How do you cover a greasy stretch of protein surface when its rim is studded with charges? That was the problem posed by this target, an HTH arsR-type domain-containing protein from unclassified candidate division NC10, whose helices displayed leucines, isoleucines and a phenylalanine among several arginines.

The target sequence was: MVARHEAQAEFLQAVGQATRLRILEVLAEGERCVCDIQAAVGQQQSNVSKHLAILRRSGILAARREGGRVLYRLRNGRIPEFLRRLSDLVSRDFFGSVT

The starting minibinder, 66 residues long, was: EEEEEEEEEENIRMIRAMGEIVMSIMKRILKAAEGGSSEKRERAIKLIKEIREAFVEFAKKILEEN

The binder laid two helices across the site. The first brought M14, M18 and I25 to the target, and the second brought I51, F58 and I62. Every structure and effect described here came from a computer prediction, and none was measured. Each mutant was built on the best design so far, called the reference, and compared with it.

In the model, I62R appeared to leave the binder far worse at binding. The isoleucine, near the end of the second helix, had rested against the target's N76 and R78, and with arginine there the binder could not be placed reliably. A positive charge beside R78 was a likely cause.

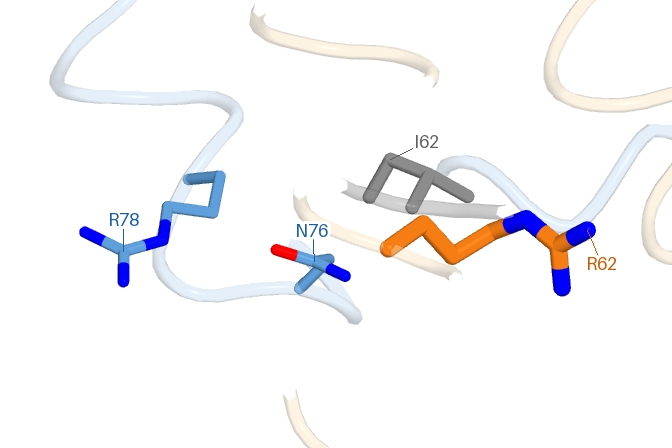
I62R beside target N76 and R78, with the old side chain in gray, the new one in orange and target residues in blue. Throughout, dashed lines are the polar contacts of just the one model drawn; the description keeps to bonds found in a majority of the models.

Set against the reference, M18S had far inferior predicted binding. The methionine had reached from the first helix to the target's L24, I60 and F82, whereas serine only grazed F82. Binder S24 also lost touch with target Q17. A small, polar side chain probably left this hydrophobic patch poorly covered.

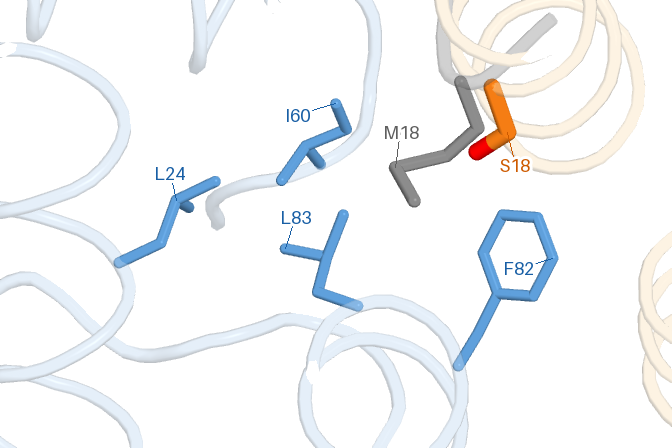
M18S with target L24, I60, F82 and L83.

Carrying F58M/E65D, the modelled complex appeared more stable, and this mutant became the reference. Both second-helix positions kept their target partners: methionine lay against R78, I79 and F82 as phenylalanine had, and aspartate retained the salt bridge to R78. The contacts did not explain the gain, and neither change could be credited alone.

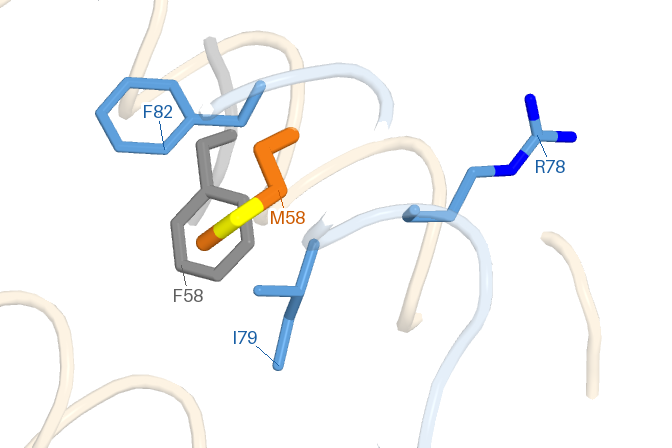
F58M with target R78, I79 and F82.

M18I was expected to leave the strength of the complex about the same, and it was not kept. Isoleucine gave up the target's L24 but still touched I60, I79 and F82. This suggested that a shorter, branched hydrophobic side chain would serve, and that reaching L24 was optional.

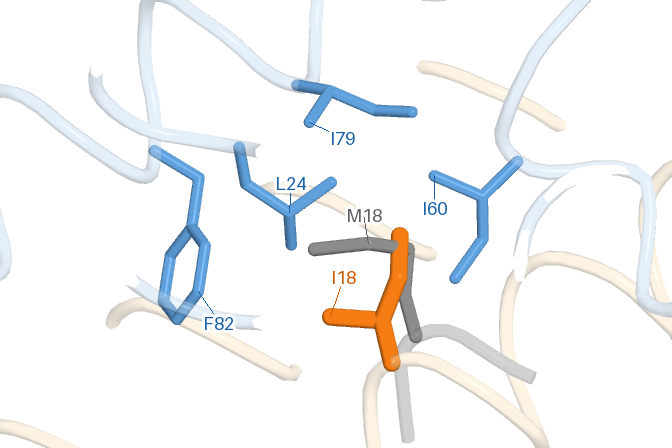
M18I with target L24, I60, I79 and F82.

Where M18Q was made, predicted affinity fell steeply. The methionine's fit among the target's L24, I60, I79 and F82 gave way to an uncertain binding arrangement. Glutamine is close to methionine in length, so polarity was the probable trouble: burying an amide strips away water that hydrophobic neighbors cannot replace with hydrogen bonds.

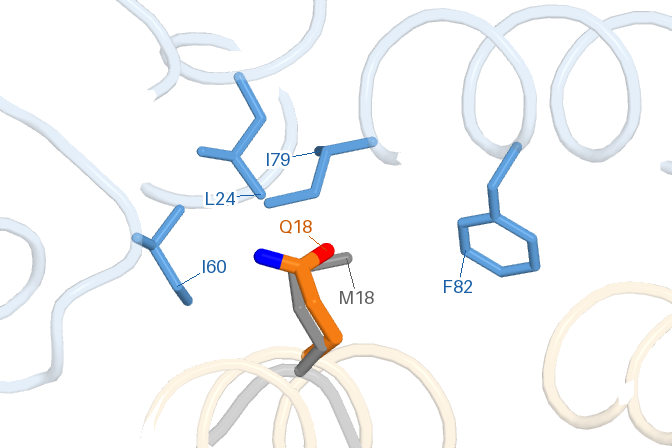
M18Q laid onto the reference pose, with target L24, I60, I79 and F82.

Introduced into the second helix, I51D gave a severely compromised computed affinity. Isoleucine had leaned on the target's L86, and the mutant yielded no trustworthy complex. Aspartate presumably both removed that nonpolar contact and put a charge where it was costly to bury.

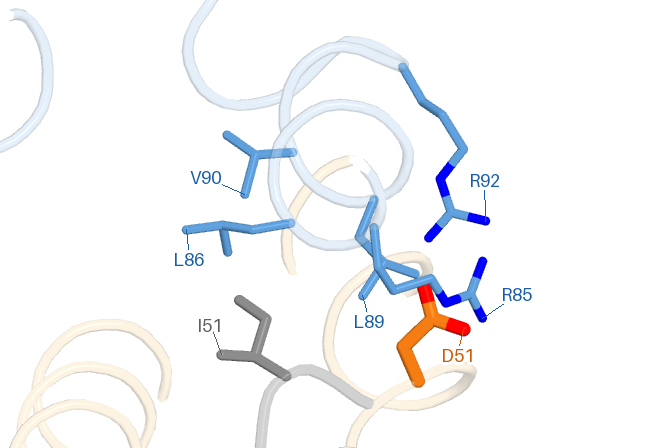
I51D laid onto the reference pose, with target R85, L86, L89, V90 and R92.

E50D/I62F appeared to make the modelled binder much worse at holding the target. Binder D50 still touched target L89 but sat near the negative D93, while binder F62 kept target N76 and lost R78. Contacts also changed along the first helix, where M14 lost the target's N76 and I79, and A17 lost I60. New contacts from binder I21 and K40 did not compensate. Charge repulsion, the bulky ring or both could have been responsible.

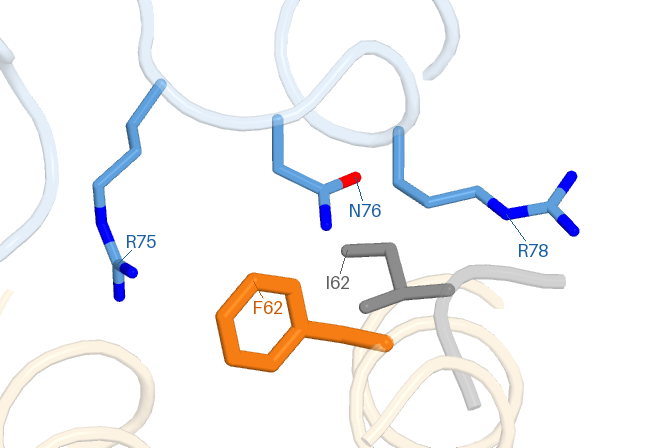
I62F with target R75, N76 and R78.

When R13Y/K31R was compared with the reference, its predicted binding was about the same, so the reference stayed. Tyrosine settled against the target's S58, which the arginine had only brushed. At binder position 31, the salt bridge to target E10 disappeared with no lasting replacement. Either that bridge mattered little or the two changes offset each other.

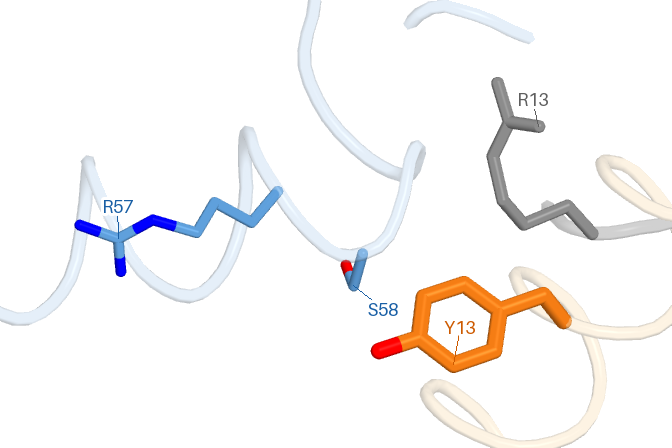
R13Y with target R57 and S58.

With M18R/I25Y, the computed complex appeared far less stable. The original side chains had covered the target's L24, I60, I79 and F82 from position 18, and L21 and F95 from position 25. The mutant had no dependable placement. A charge at 18 fitted the earlier trouble with polar residues there, although the larger tyrosine may have contributed.

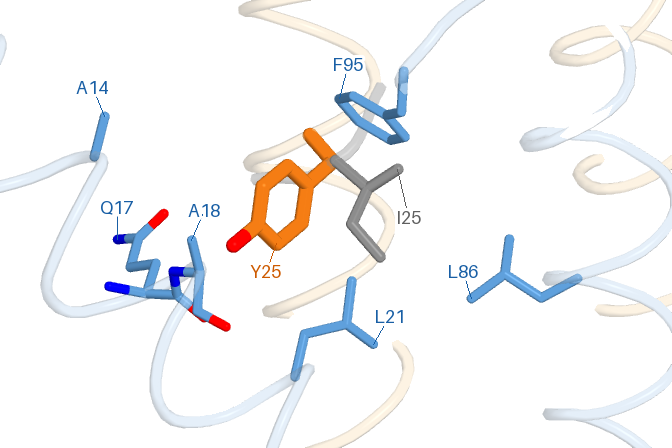
I25Y laid onto the reference pose, with target residues including L21, L86 and F95.

M58I was predicted to leave binding essentially unchanged, and methionine was retained. Isoleucine kept the target's R78 and F82 while trading I79 for E81. Binder position 58 seemed to accept more than one shape of nonpolar side chain.

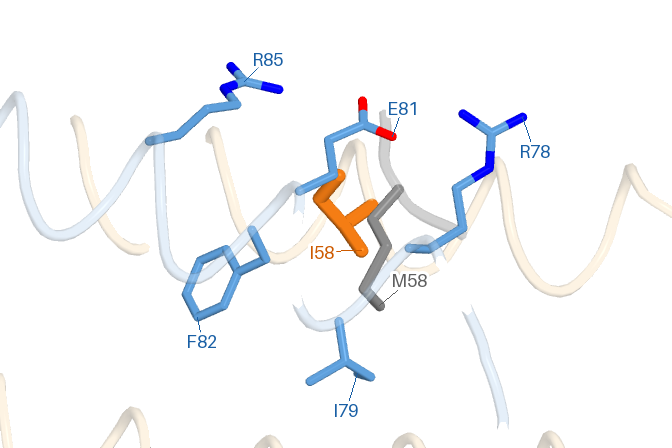
M58I with target R78, I79, E81, F82 and R85.

Once M14F/R28F was made, modelled affinity dropped sharply. Binder F14 kept the methionine's target neighbors, G59, I60, N76 and I79, and added a backbone hydrogen bond to S58. Binder F28 lost the arginine's contact with target A14. Elsewhere, binder I25 left target F95, and binder E50 came near the like-charged target D93. These modest shifts did not clearly explain so large a drop or single out either phenylalanine.

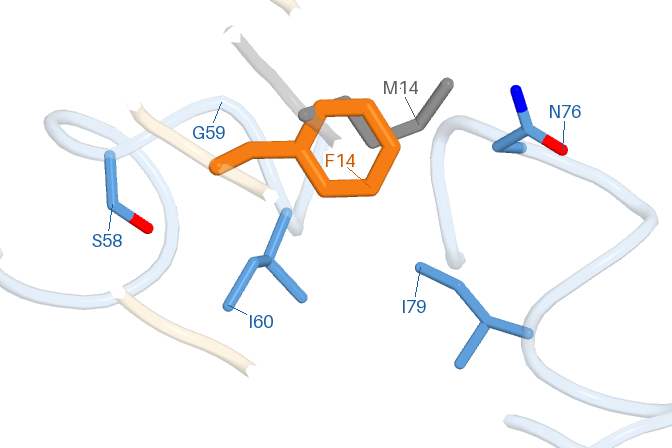
M14F with target S58, G59, I60, N76 and I79.

Placed early in the first helix, E10R/N11D gave an improved predicted affinity and became the reference. Binder R10 lay against target R75 despite their like charges, where glutamate had made no stable contact. Binder D11 lost the asparagine's faint touch on target N76. Farther along, binder I21 met target L21, and binder R28 hydrogen-bonded to the backbone of target A14. The benefit may have come from how the helix sat, since the local contacts offered no clear reason.

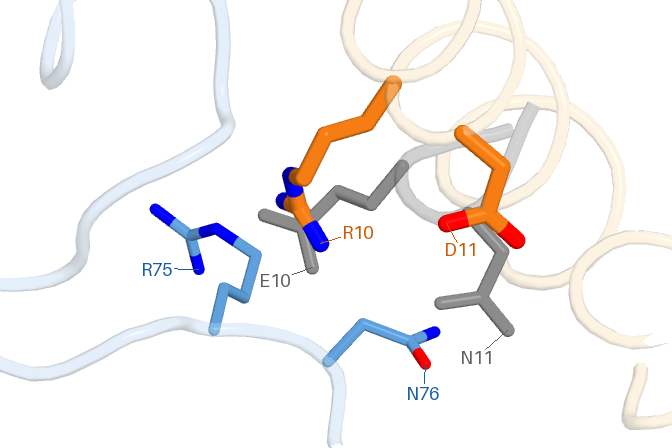
E10R/N11D with target R75 and N76.

According to the model, R10W/R13L left the binder far poorer at binding. Binder R10 had touched target R75, while binder R13 had rested on target S58 and hydrogen-bonded to the backbone of R57. Without the two arginines, no convincing complex emerged. Leucine's side chain cannot donate that bond, but the tryptophan could also have been at fault.

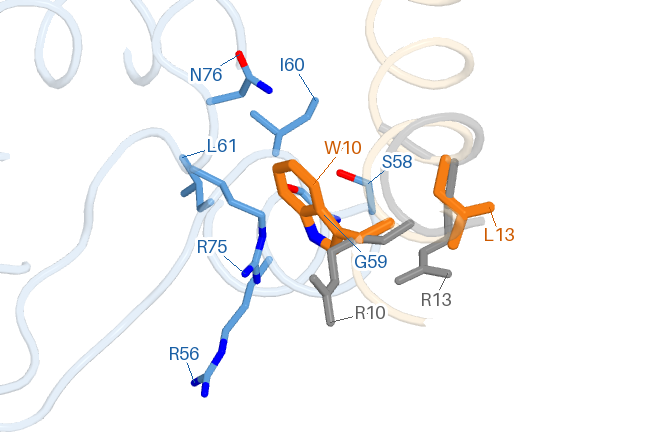
R10W/R13L laid onto the reference pose, with target residues including S58, G59, R75 and N76.

Weighed against the reference, R28V/I29L was practically indistinguishable in computed binding and was set aside. Binder position 28 lost its hydrogen bond to target A14 and its contact with A18, while binder positions 29 and 32 both let go of target F94. These contacts at the end of the first helix seemed dispensable.

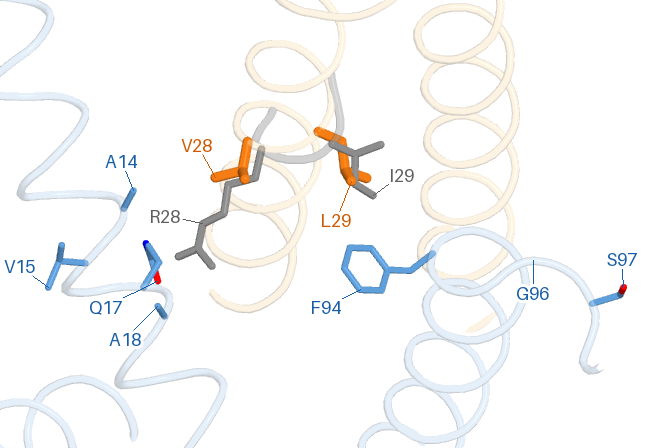
R28V/I29L with target residues including A14, Q17, A18 and F94.

Bearing M14D/V22L, the predicted complex appeared much less stable. Binder M14 had nestled among the target's G59, I60, N76 and I79, and binder V22 had touched F82. The mutant's position on the target was uncertain. A short, charged aspartate seemed a poor substitute in the methionine's niche, though crowding by the leucine could not be excluded.

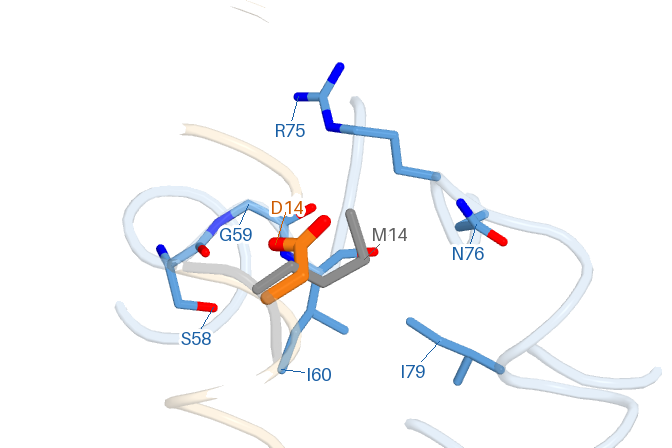
M14D laid onto the reference pose, with target residues including G59, I60, N76 and I79.

A17L/M18K was expected to weaken the complex greatly. Both original residues had touched the target's I60, with the methionine also reaching L24, I79 and F82, and the mutant found no well-defined fit. Lysine probably put a charge into that hydrophobic patch, while the effect of enlarging binder position 17 remained unknown.

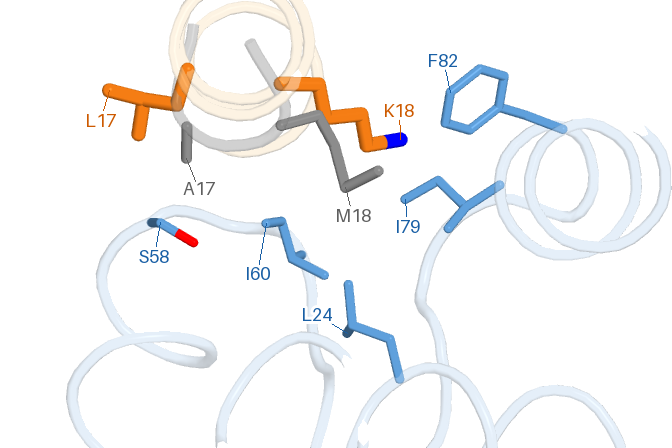
A17L/M18K laid onto the reference pose, with target L24, S58, I60, I79 and F82.

Where I25L was made, predicted affinity climbed, and the change was carried forward. Leucine kept the target's L21 and also reached L86. Binder L47 picked up target F95, while binder R28 lost its hydrogen bond and binder I29 and A32 left target F94. Leucine is the same size as isoleucine but branches one carbon farther from the backbone, so the gain probably came from shape.

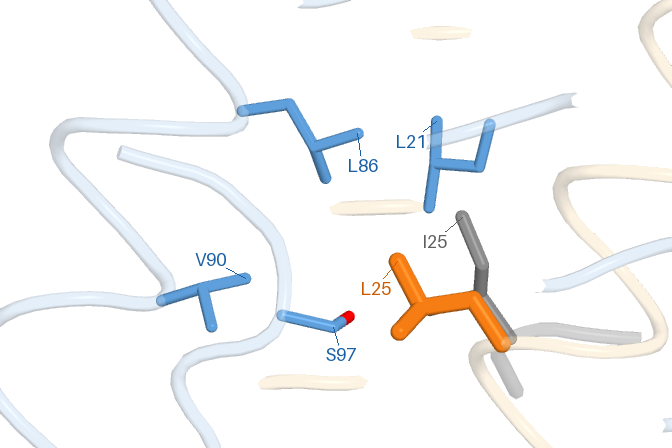
I25L with target L21, L86, V90 and S97.

Introduced into this newer reference, M18Q gave a badly compromised modelled affinity. This time the binder took up a shifted position. Glutamine touched the target's I79 and F82 but lost L24 and I60. Binder A17, I21 and S24 parted from their earlier partners, and the helix made new contacts with target A14 and V15. Improvements elsewhere had apparently not made a polar residue acceptable here.

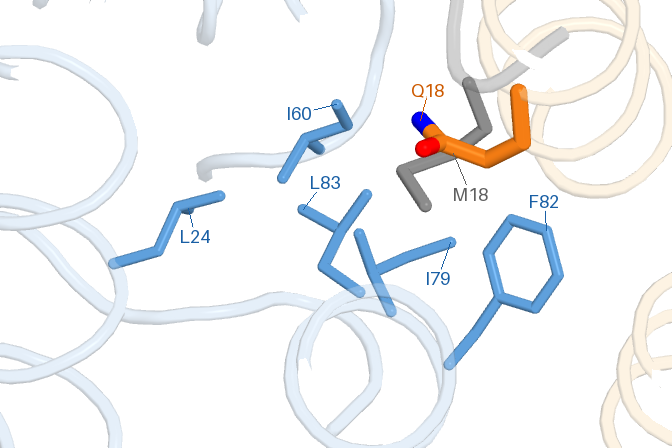
M18Q with target L24, I60, I79, F82 and L83.

The best design overall combined E10R/N11D/I25L/F58M/E65D. It was predicted to bind far better than the starting design, and its interface was modelled with confidence.

Its sequence was: EEEEEEEEERDIRMIRAMGEIVMSLMKRILKAAEGGSSEKRERAIKLIKEIREAFVEMAKKILEDN

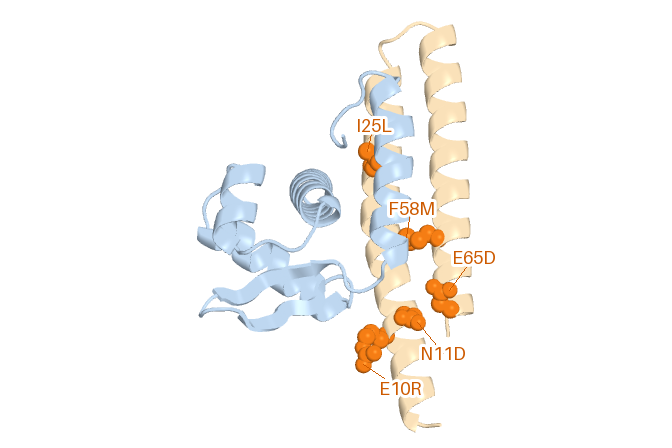
The whole final complex, with the target in pale blue, the binder in pale orange and the side chains that differ from the start as orange spheres.

For this target, the predictions favored a hydrophobic binder face over L21, I60, I79, F82 and L86. The clearest requirement was at binder position 18, where methionine or isoleucine served and serine or glutamine did not. Leucine was preferred to isoleucine at 25, and methionine and isoleucine both suited 58. Isoleucine was worth keeping at 51 and 62, as was methionine at 14, although the evidence for 14 came only from paired changes.

Around the rim, the predictions favored binder R10 with D11, and D65 with M58, each only as a pair, while the contacts from positions 28, 29 and 31 looked negotiable. The things to avoid were polar or charged side chains in the hydrophobic center, an arginine at binder position 62 beside the target's R78 and, more tentatively, bulky aromatic rings at binder positions 10, 14 and 62.